User: The target is a Tox-PL-2 domain-containing protein from Pseudomonas.

Target sequence: MENICNEYGQFKCVECADAVWQECEALGLAAEYLKIDTPGERGNEKPLKLNWGLYGTLTDVTLASWMKTDRIDRSVSEATLHYGVDVNGVVYDNVFPCGIARSAWENIFCSLLELNVGVVKSTGR

Starting binder sequence: SEAYRQKVIAYDELMINSDKAQAADVRAFLAATSSKKDKKYYKKLLKDIAKDIKDNKKEAKELKNQ

Structure prediction before any mutation:
Amino acid sequence: MENICNEYGQFKCVECADAVWQECEALGLAAEYLKIDTPGERGNEKPLKLNWGLYGTLTDVTLASWMKTDRIDRSVSEATLHYGVDVNGVVYDNVFPCGIARSAWENIFCSLLELNVGVVKSTGR
Amino acid sequence: SEAYRQKVIAYDELMINSDKAQAADVRAFLAATSSKKDKKYYKKLLKDIAKDIKDNKKEAKELKNQ
Repeated sequence: MENICNEYGQFKCVECADAVWQECEALGLAAEYLKIDTPGERGNEKPLKLNWGLYGTLTDVTLASWMKTDRIDRSVSEATLHYGVDVNGVVYDNVFPCGIARSAWENIFCSLLELNVGVVKSTGR
Repeated sequence: SEAYRQKVIAYDELMINSDKAQAADVRAFLAATSSKKDKKYYKKLLKDIAKDIKDNKKEAKELKNQ
């Protein structure tokens, strides 16, 4: 998954999630395609950004290289929409190419509005 | 609205704490590197982080005083 996700930079979360999903289907892995957004119709007026304090408390979590070079003014998402693929409790996206536990992924972002995490689709029909 | 204003204050405080954590890591990288290119980048990044902290503190303070 790491080599797949490393091909996708800032704002390429859909392309990254699609590529991870296709690999999971090809390998027959159990996976869920996840979407983060705000509830309702109102968009988030502040960008979605990494909580660096919470990230610093995690072990075995690696940031994508674009996160390391574009730290302060680089949003994870300007539209509050973000996507990732959960593979057996580990989420892969363009921010975390080596994966992050799903519960951490759901809570690692600074957001103005409360975030909702939904399942877009699952493997196994 | 009051609920929305409180959300903006909370966001600003989250960003300040996040920025402080990022700055601590960047200061450690700056101290450890011997690369002139990296030193310039990290020094610029620290200035940008400090400005973001200042901006978020200002917004939170103004909103708390309304």

Reply: Every statement about binding here comes from computed structures and predicted outcomes, not from measurement.

User: The first round is E59D. In the binder's second helix, E59 forms a salt bridge with target K46. What happens?

Reply: The variant ranks lower, and its placement on the target is uncertain. Aspartate keeps the charge but is one carbon shorter, so it may not reach the lysine as well. The starting binder remains the working design.

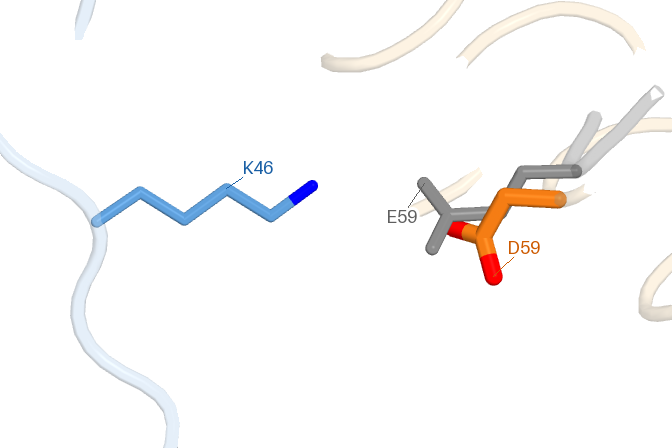
E59D beside target K46, with the old side chain in gray, the new one in orange and the target in blue. Only one of the repeated predictions is pictured each time, with dashes for its possible hydrogen bonds; the text follows the consensus of the predictions, so the two can differ.

User: What about Q22R? In the binder's first helix, Q22 rests against target W52 and R71.

Reply: It ranks about level and is not kept. R22 still lies against W52 but loses R71, which suggests that contact is dispensable.

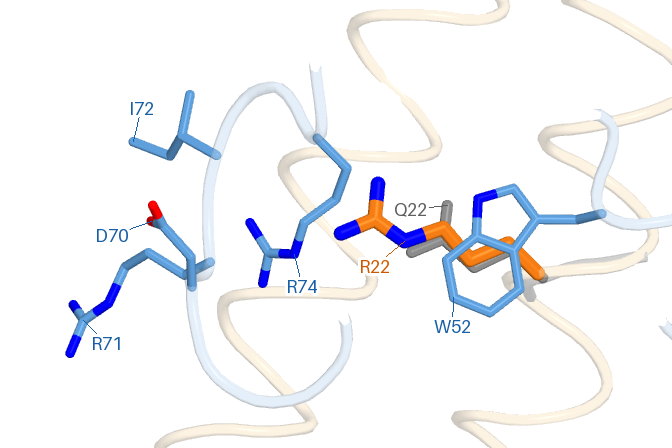
Q22R with target W52, D70, R71, I72 and R74.

User: Next is Y11Q. This first-helix tyrosine contacts target K46, S111 and L112 and hydrogen-bonds to the P47 backbone.

Reply: The change is predicted to weaken binding greatly, and no reliable binding arrangement emerges. Glutamine can form hydrogen bonds, but probably cannot replace a broad ring that bridges two target loops.

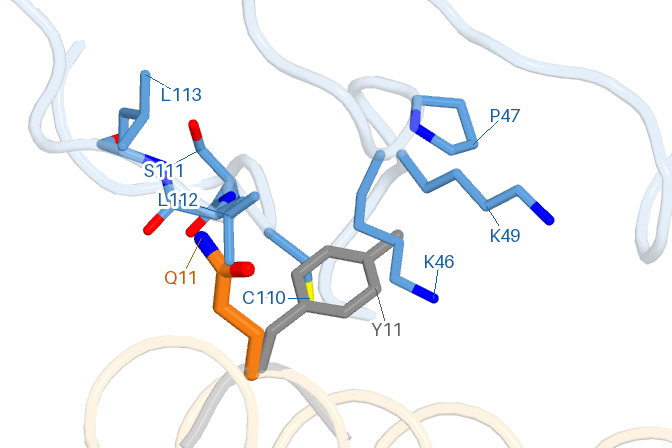
Y11Q, laid onto the earlier design's pose, with target K46, P47, K49, C110, S111, L112 and L113.

User: And D19P, in the first helix, where the aspartate only grazes target I72?

Reply: It is computed to be highly unfavorable, leaving the complex poorly defined. So slight a contact is unlikely to account for that. Proline lacks the backbone hydrogen a helix needs, and probably distorts the helix that carries most of the interface.

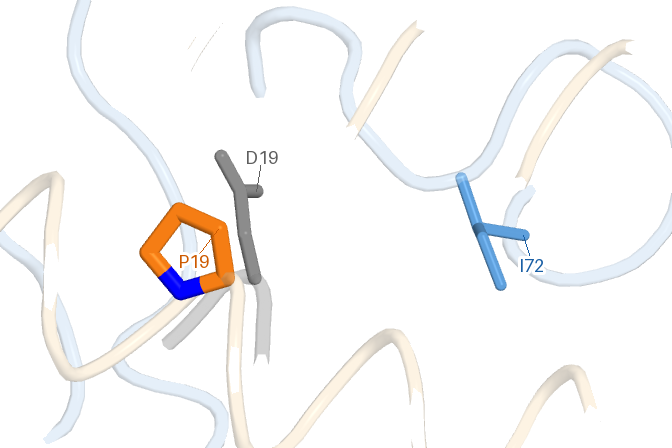
D19P near target I72.

User: How does E59Y fare, with tyrosine replacing the salt-bridge partner of target K46?

Reply: It ranks worse, and the prediction cannot place the binder with confidence. Tyrosine has length but no negative charge, so the lost ion pair is the likely cost.

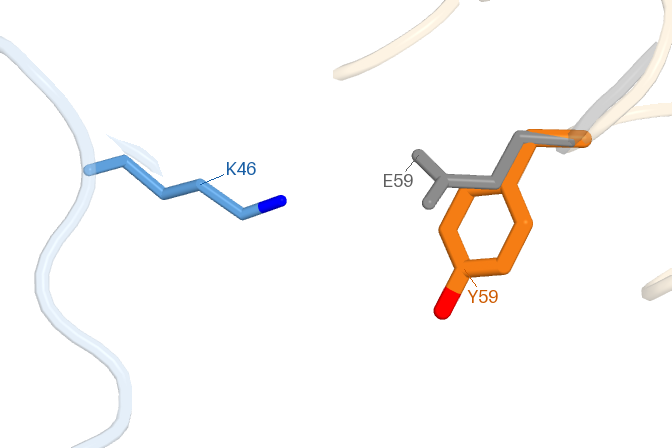
E59Y next to target K46.

User: Binder A21, in the first helix, sits against target W52. What does A21V do?

Reply: Predicted binding diminishes, and the docking becomes doubtful. Valine's branched side chain may crowd the tryptophan where a single methyl fits, and it also suits a helix less well than alanine.

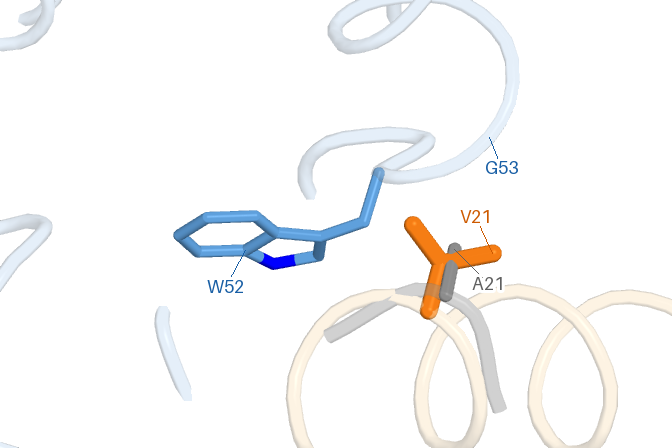
A21V with target W52 and G53.

User: Q22I puts isoleucine where the binder's glutamine meets target W52 and R71. What is the result?

Reply: It ranks far lower, with no dependable model of the complex. Unlike glutamine and arginine, isoleucine branches next to the backbone and has no polar end. Either feature could suit this partly charged patch poorly.

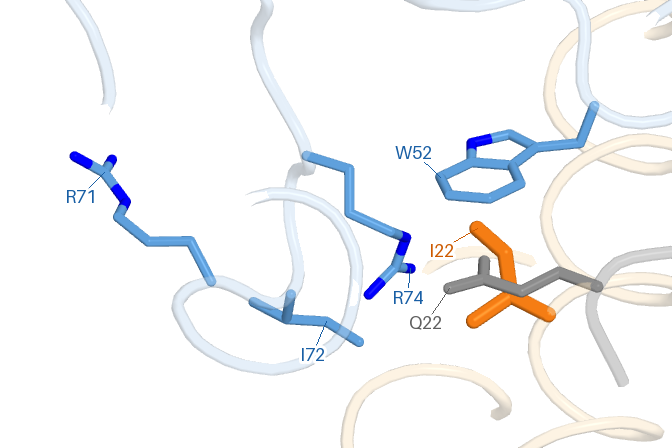
Q22I among target W52, R71, I72 and R74.

User: What about V8I, at a first-helix position touching target L112?

Reply: Predicted binding is essentially unchanged, so V8 stays. I8 touches the same leucine, and its extra carbon apparently adds little to an existing hydrophobic contact.

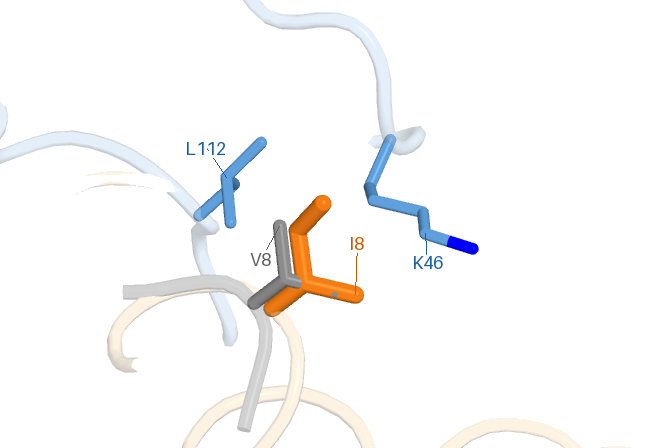
V8I with target K46 and L112.

User: Now E59P, again at the glutamate paired with target K46.

Reply: This one ranks much worse, and where the binder sits is unclear. Proline removes the charge and probably disrupts the second helix too, which would explain a larger penalty than aspartate or tyrosine brings.

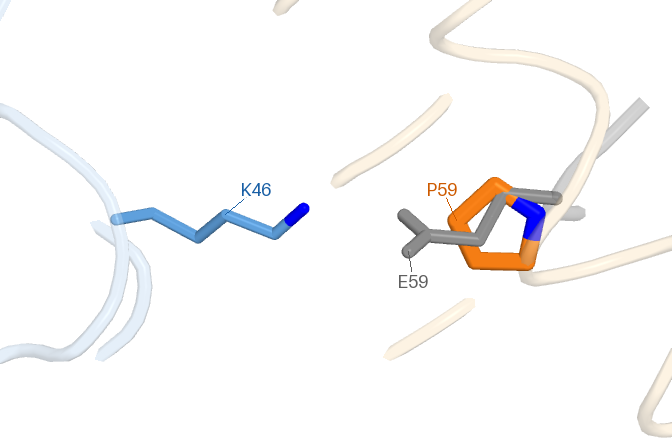
E59P, laid onto the earlier design's pose, with target K46.

User: In the second helix, binder D52 leans on target I72. How does D52P turn out?

Reply: It is computed to be unfavorable and yields no trustworthy pose. Proline may kink the helix where it passes I72, though this round cannot separate that from the loss of the aspartate.

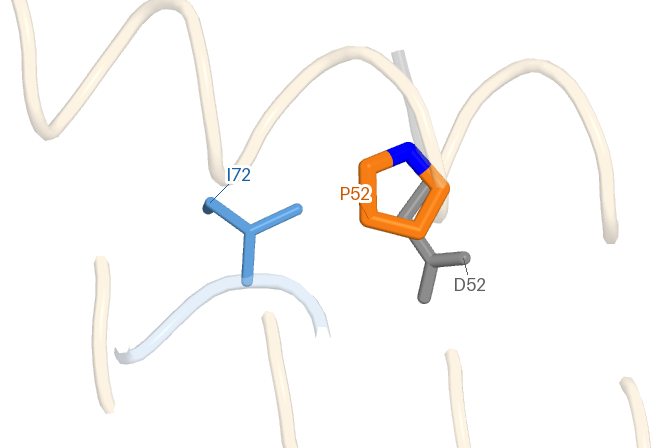
D52P beside target I72.

User: And E59W, with tryptophan in place of the salt bridge to target K46?

Reply: The change is predicted to weaken binding, and the binder's position is unresolved. A ring can lie against a lysine, but all the substitutions here suggest a need for both glutamate's charge and its reach.

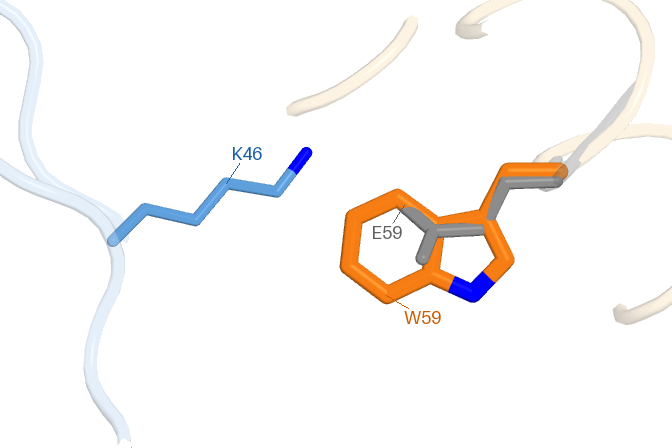
E59W near target K46.

User: Next is S18H. In the binder's first helix, S18 hydrogen-bonds to the backbone of target L50 and W52.

Reply: The variant ranks far lower and has no convincing fit to the target. Serine's small hydroxyl can tuck close to a backbone, whereas a histidine ring is probably too bulky to make those bonds.

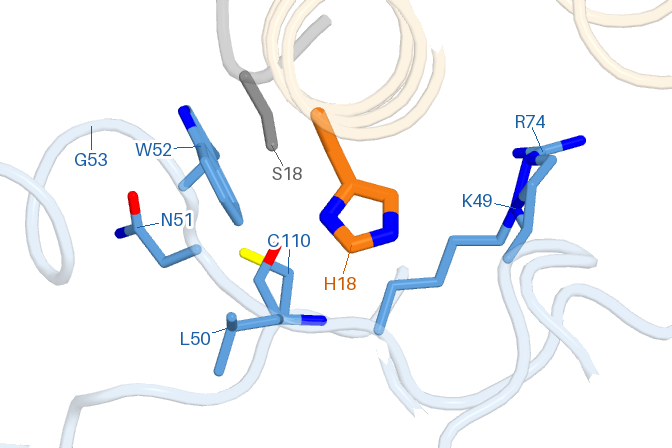
S18H with target K49, L50, N51, W52, G53, R74 and C110.

User: What does Q22H do at the glutamine lying against target W52 and R71?

Reply: It ranks higher and becomes the working design. H22 keeps W52 and gives up R71, while binder Y41 gains a hydrogen bond to the target's D70 backbone. A flat, polar ring may lie well against the tryptophan. That is an inference, since arginine touches the same residue without any gain.

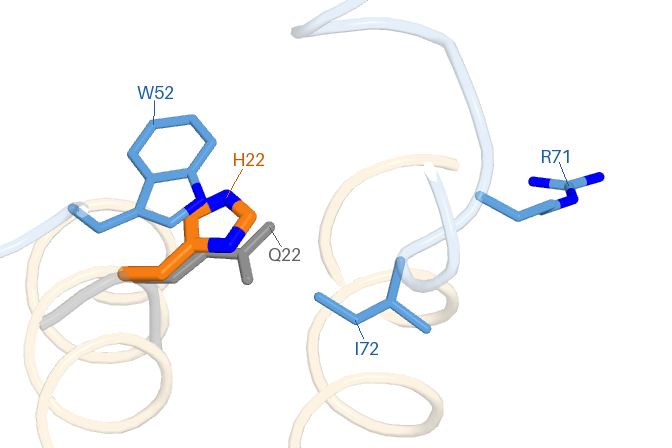
Q22H with target W52, R71 and I72.

User: On that design, what about M15Y? This first-helix methionine contacts target K49 and C110.

Reply: The change is predicted to diminish binding sharply, and the complex is no longer well defined. Flexible methionine can probably thread between two target loops where a rigid, wider ring cannot.

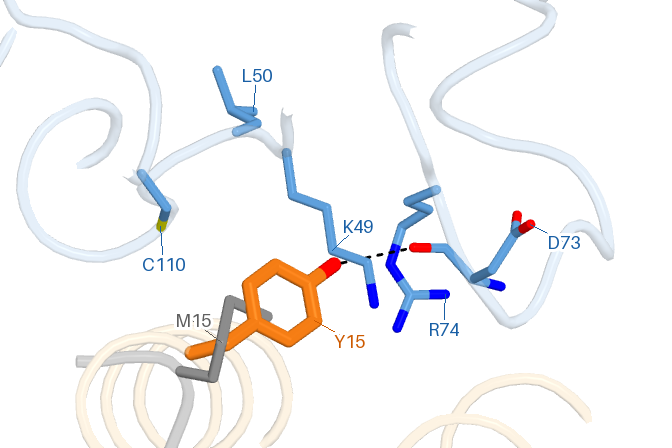
M15Y with target K49, L50, D73, R74 and C110.

User: Then D25Y, in the first helix, where the aspartate has no consistent contact with the target?

Reply: It is predicted to boost binding greatly and joins H22 in the working design. Y25 lies against target W52, Y55 and G56. Elsewhere, binder D12 gains a salt bridge to target K46, L14 meets target C110, and F29 meets target K68. The ring likely covers an aromatic patch that aspartate leaves unused, with glycine allowing a close approach, and may settle the whole helix against the target.

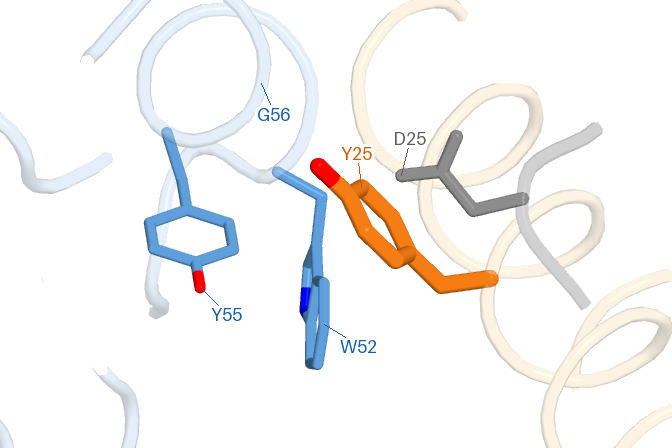
D25Y with target W52, Y55 and G56.

User: Q6K changes a first-helix glutamine that makes no lasting target contact. How does it rank?

Reply: About the same, so it is not carried forward. K6 makes no lasting contact either, so the added charge probably has nothing on the target to act on.

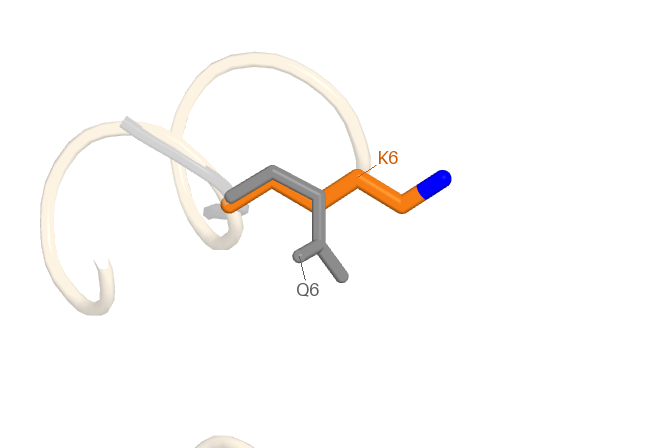
Q6K, with no target residue close enough to be drawn.

User: And K7I, where the first-helix lysine touches target L113?

Reply: The change is computed to be neutral, and K7 stays. I7 reaches both target L112 and L113, but binder V8 loses its contact with L112. One hydrophobic contact seems to be traded for another.

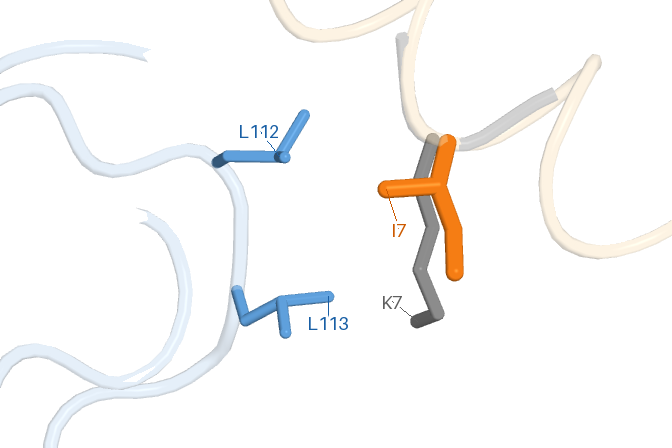
K7I with target L112 and L113.

User: Which design is best overall?

Reply: The one carrying Q22H and D25Y. It ranks far better than the start, and its interface is predicted with confidence.

Its sequence: SEAYRQKVIAYDELMINSDKAHAAYVRAFLAATSSKKDKKYYKKLLKDIAKDIKDNKKEAKELKNQ

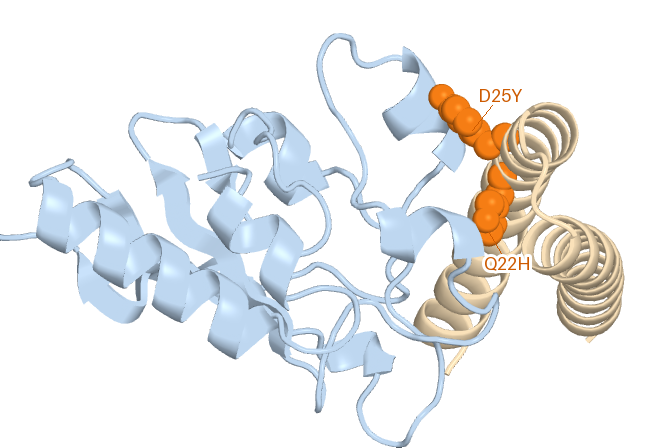
The whole final complex, with the target in pale blue, the binder in pale orange and the side chains that differ from the start as orange spheres.

User: What does this target want from a binder?

Reply: The predictions favor a helix running from the target's C110 to L113 loop across to the helical patch around W52. At that patch they favor tyrosine at binder position 25, the largest gain, along with histidine at 22 and a small alanine at 21. Midway, they favor a small hydroxyl at 18 for the backbone of target L50 and W52, flexible methionine at 15, and tyrosine at 11 to span the loops holding target K46 and L112. Valine and isoleucine serve about equally at 8, and the changes tried at 6 and 7 make little difference.

Target K46 pairs with binder D12 and E59 in the model, and glutamate is preferred at 59 over every replacement tried. The second helix also meets target T69 through Y41 and Y42, and target I72 through D48 and D52, though of these only D52 is varied.

The predictions disfavor proline within either helix, rings at 15 and 18, side chains branched next to the backbone at 21 and 22, loss of the ring at 11, and shortening or neutralizing the acid at 59.